# A nanobody against a Vibrio DUF3316 protein

A tyrosine on a helix stands in the middle of this site on a DUF3316 domain-containing protein from Vibrio, with greasy and charged residues around it and a strand nearby. The binder is a nanobody of 117 residues. All structures and binding effects here are computed, and none has been measured.

Target sequence: MKRLLNLKTLLTITAASLSSMAFAGGYQWTTDEKTIEGHVVSSKAAAYREGLNMIMYFENLDSRQLSRFLTSQTDEADRSSVSIEDATVFVDEYLKRNGDIVYQPIMNVSYSYRSLISPDRQ

Starting nanobody: QVQLQESGGGLVQPGGSLRLSCAASGSIDSDHDMGWYRQAPGKQREPVAISFDDGDTTYAEPVKGRFTISRDNAQNKVYLQMNSLKPEDTAVYYCWLLFPKNFYSSWGQGTQVTVSS

The predicted pose of the binder on its target:
Amino acid sequence: MKRLLNLKTLLTITAASLSSMAFAGGYQWTTDEKTIEGHVVSSKAAAYREGLNMIMYFENLDSRQLSRFLTSQTDEADRSSVSIEDATVFVDEYLKRNGDIVYQPIMNVSYSYRSLISPDRQ
Amino acid sequence: QVQLQESGGGLVQPGGSLRLSCAASGSIDSDHDMGWYRQAPGKQREPVAISFDDGDTTYAEPVKGRFTISRDNAQNKVYLQMNSLKPEDTAVYYCWLLFPKNFYSSWGQGTQVTVSS
């Protein structure tokens, strides 16, 4: 029961209140999001298929490769800690000026990484 | 805008080997990843091996140690050496290319690999 009330929920609440971990150095975990647009296609099924391929591509990147795509970060980031928390795709539908209806997969990637807390940039 | 053509599929006995080839043509003027996916009957298409533009590679767990991806960037070709083949490797194998800059991807027509005694 205690484990199901769960370390993640406690860590989330604790992370929101854990500014105190920054006062002497250490690591701070960050969760962030990035939106990635796929290319426009002519059917909704093709858009979701391309979206699945986008997810699979990111799932096959190691942490260092993920860091190059997902973080525009300082040297304090631990590149080996980058991981995907969630990736979802939705498909936008557009009516173009020439009357064509087209579709675009849009992937939202939620990811986490840790960075060294350095109050004075040392 | 990019066309992919696979070759090298066929029928092989369990424990045998095959080498797949894929030639890419068209507008290939930027960094790109190439690789192989497969689709068994009644299953979703799944990744097998990817060769990234920086020379790194990744493999699906069921093929690690048995399959090797390689590429010839001068000829825009990618290869899949498949050793110690098992009946569960039976699938249509698709060549795949991705431009990571804009996430544009292209697929080959597929080549059948059948592992059966």

Numbering runs sequentially along each chain, without an antibody numbering scheme. Each step edits the template, meaning the best nanobody so far.

## CDR2 and CDR3 along the helices and strand

What is the verdict on Asp56 to Ser, Leu98 to Gly and Tyr104 to Glu? Asp56 lies near the target's like-charged Asp62, Leu98 rests on its central Tyr57, and Tyr104 on its His39. The prediction is strongly detrimental, and the template stays. No reliable binding position emerges. Stripping two packing side chains may outweigh any relief of repulsion, but the edits cannot be separated.

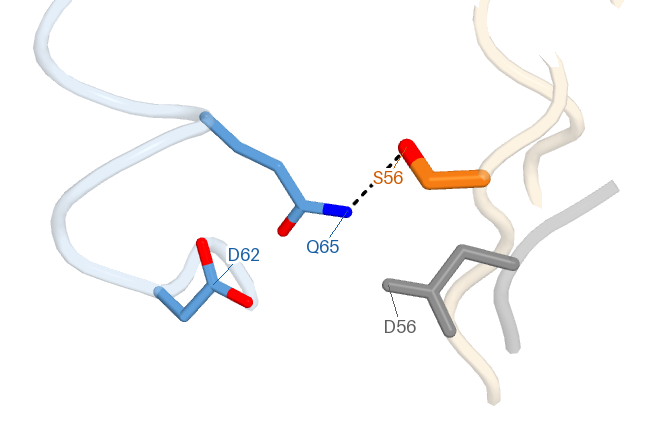
Asp56 to Ser is shown by the target's Asp62 and Gln65, with the old side chain gray, the new one orange and target residues blue. Throughout, dashed lines are the polar contacts of just the one model drawn; the description keeps to bonds found in a majority of the models.

Are Phe52 to Tyr and Thr58 to Glu worth making? In CDR2, Phe52 lies against the target's Tyr57 and Leu61, while Thr58 grazes its Asn60. Probably not, as binding is predicted to fall steeply. The complex cannot be modelled with confidence. An added hydroxyl beside leucine, or an added charge near the target's Asp62, could be responsible.

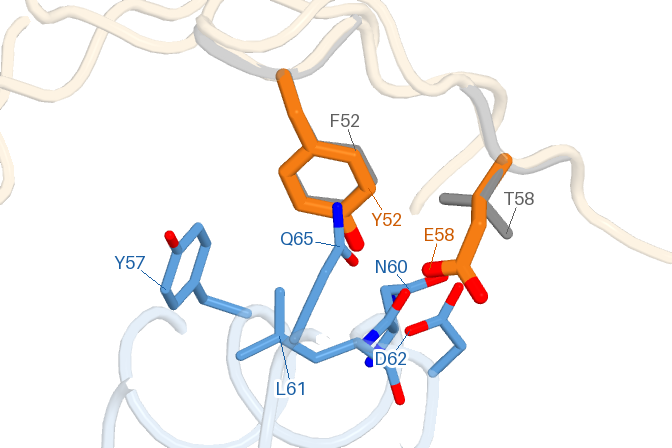
Phe52 to Tyr and Thr58 to Glu are overlaid on the template's pose, by the target's Tyr57, Asn60 and Leu61.

Do Pro100 to Ile, Asn102 to Asp and Tyr104 to Gln raise affinity? These CDR3 residues respectively meet the target's Phe69, brush its Glu37 and lean on its His39. Yes, predicted affinity improves, and all three enter the template. Ile100 and Gln104 keep the old partners, and Asp102 forms a backbone-to-backbone hydrogen bond with the target's His39, though the binder's Trp107 leaves the target's Asn53. The loop may sit better along the strand, but no single edit can take the credit.

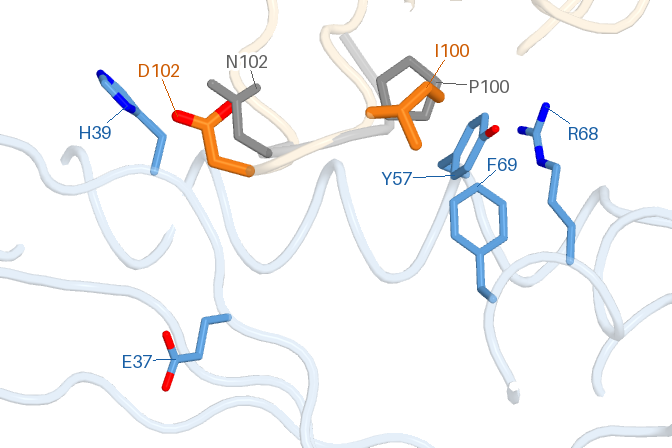
Asn102 to Asp and Pro100 to Ile appear with the target's Glu37, His39 and Phe69.

Is Leu98 to Ile likely to hurt the interaction? Leu98 sits against the target's Tyr57. No, it is predicted to help, and it is carried forward. Ile98 keeps that contact, while the binder's Ser105 gains a backbone hydrogen bond with the target's Glu50 and packs against its Asn53. The binder's Phe52 loses touch with Tyr57. Isoleucine branches closer to the backbone, which may steady CDR3 while keeping it greasy.

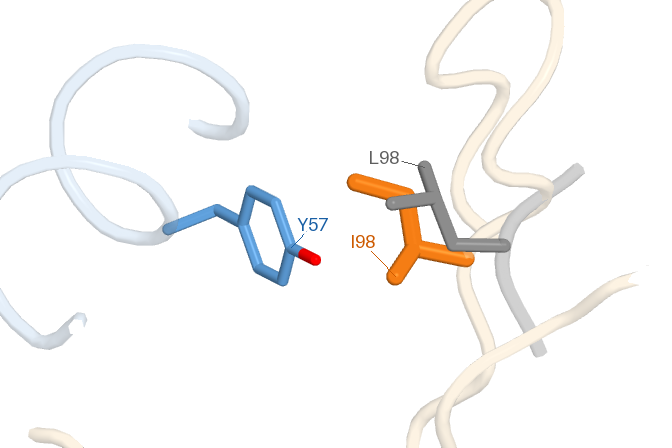
Leu98 to Ile is shown beside the target's Tyr57.

## The hydrophobic patch and the neighboring helix face

How does Phe103 to Met fare? This CDR3 ring nestles among the target's Ile36, Met54, Tyr57, Phe58 and Phe69. It is predicted to be detrimental and is dropped. Methionine reaches all of these except Met54, and the binder's Asp102 loses its hydrogen bonds to the target's His39. A flexible chain probably fills this aromatic patch less well than a flat ring.

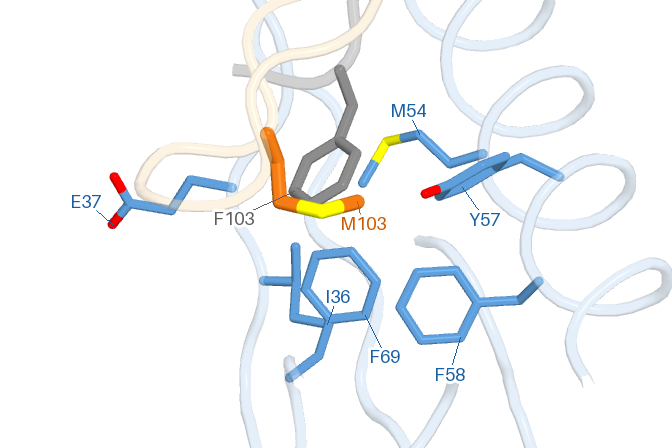
Phe103 to Met is shown among the target's Ile36, Met54, Tyr57, Phe58 and Phe69.

Would Thr58 to Met be worth it? Thr58 only just reaches the target's Asn60. Probably not, since a large loss of binding is predicted. Methionine does pack against Asn60, but the nanobody shifts, parting its Pro47 from that residue and breaking the bonds from its Asp102 to the target's His39. Gaining a local contact seems to cost a better overall fit.

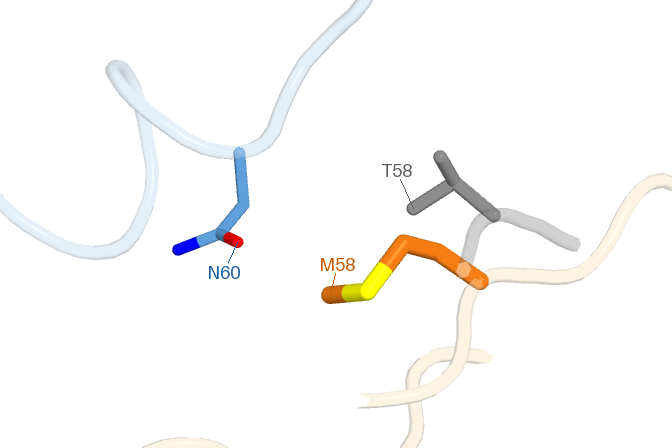
Thr58 to Met is shown next to the target's Asn60.

Is Asp54 to Asn with Phe103 to Leu a gain in affinity? Asp54 hydrogen-bonds to the target's Gln65 and forms a salt bridge with its Arg68, while Phe103 fills the hydrophobic patch. No, the pair reduces predicted affinity. Neutral Asn54 keeps the hydrogen bond but gives up the salt bridge, and Leu103 misses the target's Met54. Losing either the charge or the ring could account for the decline.

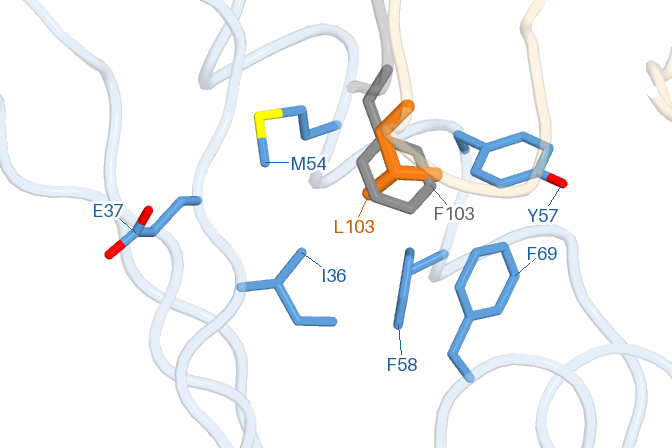
Phe103 to Leu is shown with the target's Ile36, Met54, Tyr57, Phe58 and Phe69.

Would Phe52 to Tyr, Thr58 to Val and Phe103 to Arg harm the interaction? Phe52 now rests on the target's Leu61 and Gln65, Thr58 skims its Asn60, and Phe103 occupies the patch. Yes, severe harm is predicted. The model finds no dependable placement. Burying arginine's charge among greasy residues is a plausible cause, although Tyr52 also featured in an earlier large loss.

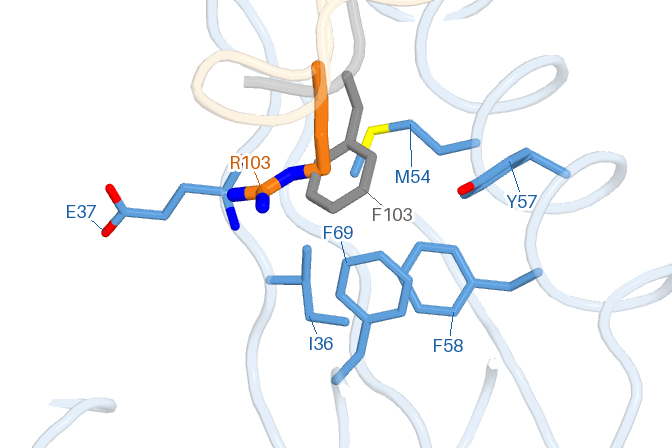
Phe103 to Arg is overlaid on the template's pose, among the target's Ile36, Met54, Tyr57, Phe58 and Phe69.

What is the verdict on Asp33 to Glu with Phe103 to Arg? Asp33, in CDR1, touches and hydrogen-bonds to the target's Tyr57, which Phe103 also contacts. The pair is predicted to be highly detrimental. The binding position is again unresolved. Arginine remains a suspect, and the longer glutamate may also misplace the hydrogen bond.

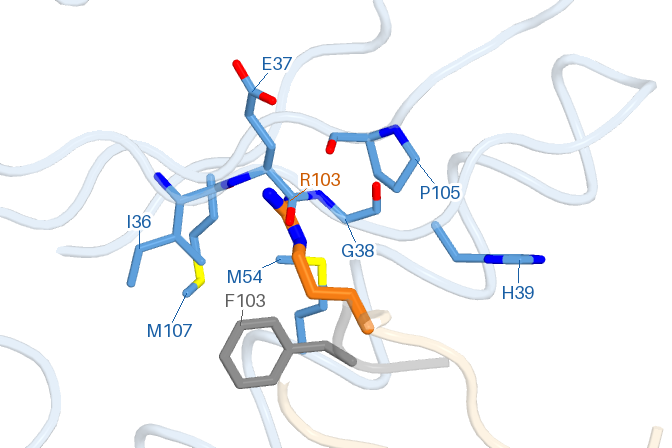
Phe103 to Arg is superimposed on the template's pose, near the target's Ile36, Glu37, His39 and Met54.

Is Phe103 to Ser worth making? The ring spans the patch from the target's Ile36 to its Tyr57 and Phe69. Probably not, with a sharp fall in binding expected. The nanobody moves, and serine retains only Ile36 and Phe69. This lone edit suggests that a small polar side chain leaves too much of the patch unfilled.

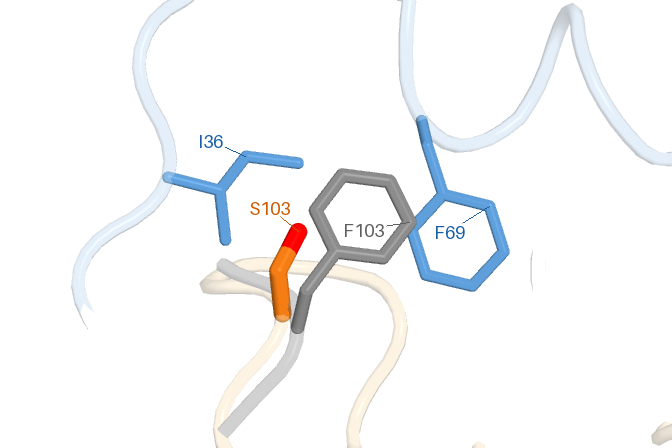
Phe103 to Ser is shown by the target's Ile36 and Phe69, with the old binder laid onto the new pose.

Do Ile50 to Thr and Phe103 to Tyr increase affinity? Ile50, in CDR2, has no lasting target contact, while Phe103 sits in the patch. Yes, affinity is computed to improve, and both join the template. Tyr103 trades the target's Met54 for its Lys34 and keeps the other partners, while Thr50 grazes its Asn60. The nanobody shifts, bringing framework Tyr37 and Arg45 onto the target's Asn53, and Arg45 onto its Leu52 as well.

The gain comes despite Asp102 losing its hydrogen bonds to the target's His39, so neither those bonds nor the contact between position 103 and Met54 looks essential. Keeping a ring while engaging the framework may explain it, though neither edit is tested alone.

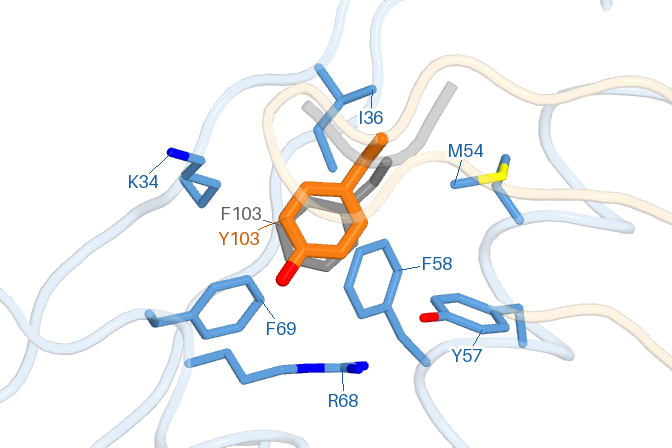
Phe103 to Tyr is shown by the target's Lys34, Ile36, Tyr57, Phe58 and Phe69, with the old binder laid onto the new pose.

Are Tyr103 to Arg and Ser105 to Asp likely to hurt? Tyr103 covers the patch, and Ser105 lightly touches the target's His39, Glu50 and Met54. Yes, predicted binding suffers greatly. No trustworthy complex results. Arginine would face greasy residues and the target's positive Lys34, while aspartate would approach its negative Glu50, so either charge could be unwelcome.

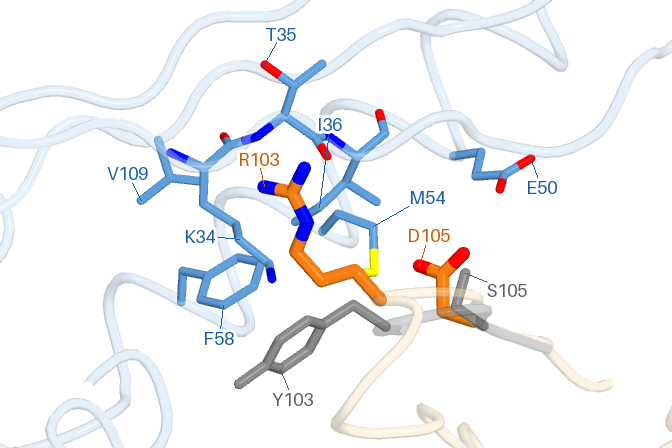
Tyr103 to Arg and Ser105 to Asp are overlaid on the template's pose, by the target's Lys34, Ile36, Glu50 and Met54.

## Around Leu61, Gln65 and Arg68 of the target

What is the verdict on Phe52 to Leu? The ring lies across the target's Leu61 and Gln65. The edit is predicted to be very detrimental. Leucine holds only Gln65, and farther away the binder's Tyr103 loses the target's Tyr57 while framework contacts with its Leu52 and Met56 lapse. The ring probably helps set the angle of the whole nanobody.

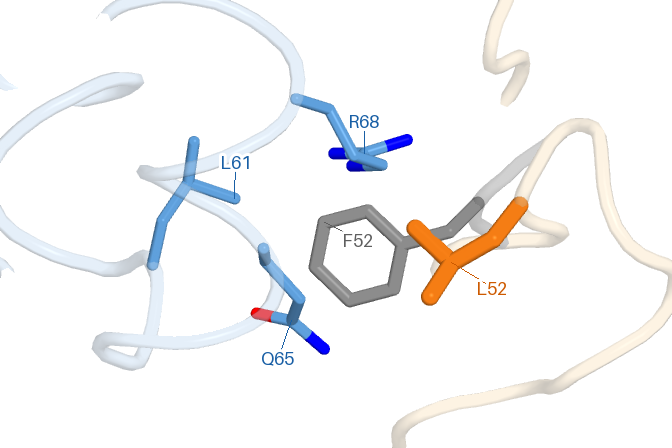
Phe52 to Leu is shown beside the target's Leu61, Gln65 and Arg68.

Are Asp53 to Thr and Tyr103 to Arg worthwhile? Asp53 has no regular partner on the target, whereas Tyr103 reaches across the patch. Probably not, as a large drop in binding is predicted. The placement is uncertain, as in every variant carrying Arg103. That recurrence points to arginine, although it always comes with other edits.

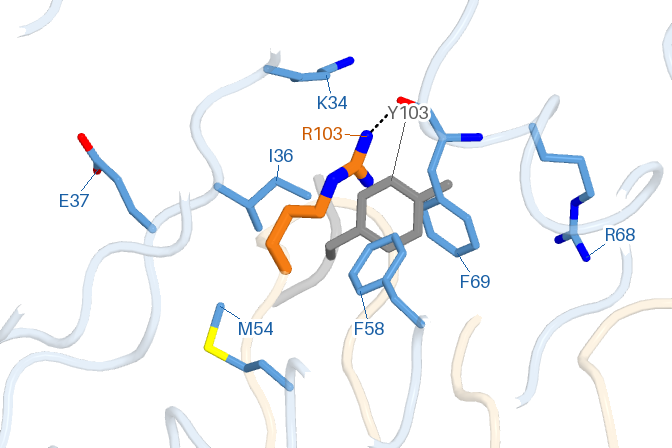
Tyr103 to Arg is shown with the target's Lys34, Ile36, Met54, Phe58 and Phe69.

Is Ile100 to Tyr a gain-of-affinity edit? In this template, Ile100 leans on the target's Arg68. No, it greatly reduces predicted affinity. With no credible structure, contacts cannot explain the loss. The larger ring may simply lack room where proline and isoleucine both fit.

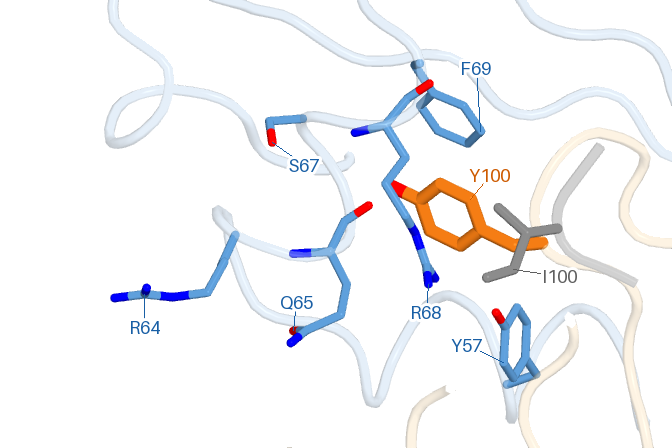
Ile100 to Tyr is overlaid on the template's pose, near the target's Tyr57, Gln65, Arg68 and Phe69.

Would Phe52 to Val, Thr58 to Leu and Trp96 to Tyr weaken the interaction? Phe52 meets the target's Leu61 and Gln65, Thr58 brushes its Asn60, and Trp96 presses on its Tyr57. Yes, weaker binding is predicted. Val52 loses Leu61, Leu58 makes only glancing contacts, and Tyr96 keeps Tyr57. The missing ring at 52 may again matter. The loss is milder than with Phe52 to Leu, perhaps because the binder's Ile98 and Ile100 both reach the target's Phe69.

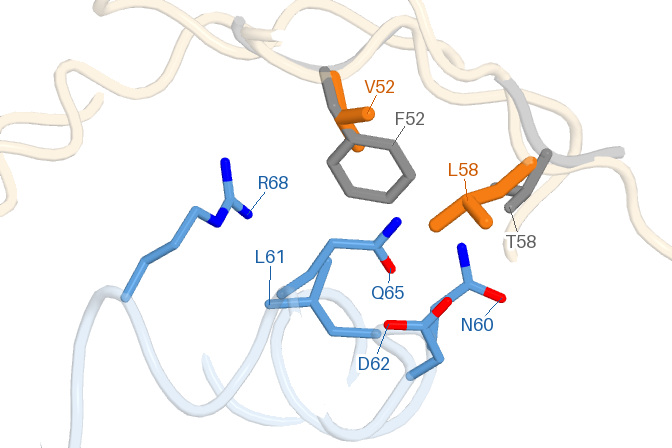
Phe52 to Val and Thr58 to Leu are shown along the target's Asn60, Leu61, Asp62 and Gln65.

How do Asp33 to Tyr, Asp53 to Leu and Asp56 to His fare? Asp33 hydrogen-bonds to the target's Tyr57 and now also pairs with its Arg68. Asp53 has no stable contact, and Asp56 skims the target's Arg64 and Gln65. The set is predicted to be strongly detrimental. No convincing arrangement is found. Removing three negative charges near the target's arginines is a likely cause, and the bulk of Tyr33 may add to it.

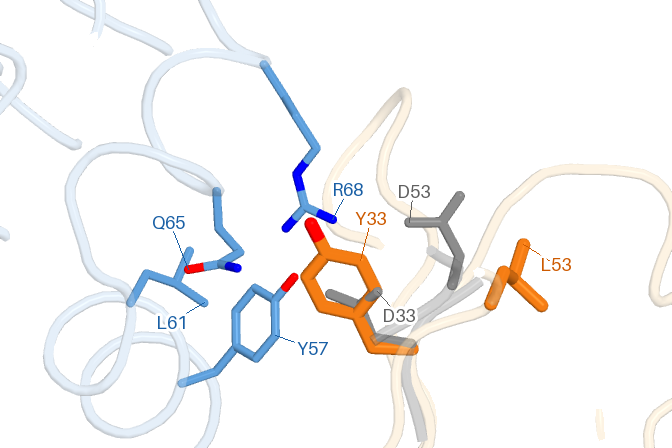
Asp33 to Tyr and Asp53 to Leu are overlaid on the template's pose, by the target's Tyr57, Leu61, Gln65 and Arg68.

## The whole interface

The best design carries Ile50 to Thr, Leu98 to Ile, Pro100 to Ile, Asn102 to Asp, Phe103 to Tyr and Tyr104 to Gln. It is predicted to bind far better than the starting nanobody, with a confidently modelled interface.

Final nanobody: QVQLQESGGGLVQPGGSLRLSCAASGSIDSDHDMGWYRQAPGKQREPVATSFDDGDTTYAEPVKGRFTISRDNAQNKVYLQMNSLKPEDTAVYYCWLIFIKDYQSSWGQGTQVTVSS

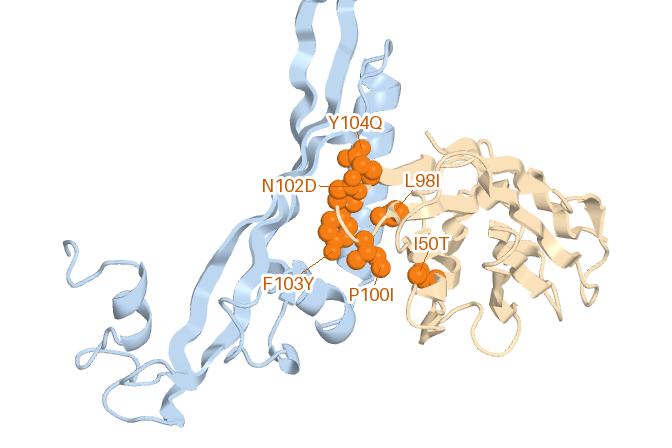
The final complex shows the target in pale blue and the binder in pale orange, with side chains that differ from the start as orange spheres.

What does this target want from a binder? The predictions favor surrounding its Tyr57 with the binder's Trp96, a branched Ile98 and an aromatic ring at 103, with Asp33 supplying a hydrogen bond and a salt bridge to the target's Arg68. The ring at 103 also covers the target's Ile36, Phe58 and Phe69. Phenylalanine is favored at binder position 52, against the target's Leu61 and Gln65, and a compact side chain at 100, beside its Arg68.

Around this core, the binder's Gln104 hydrogen-bonds to the backbone of the target's Glu37, and framework Tyr37, Arg45, Pro47 and Trp107 line the helix from the target's Leu52 to Asn60.

The predictions argue against small or non-aromatic residues at 103, leucine at 52, methionine at 58 and tyrosine at 100. Arginine at 103 and the removal of aspartates near the target's arginines also look unfavorable, though that evidence comes only from combined edits.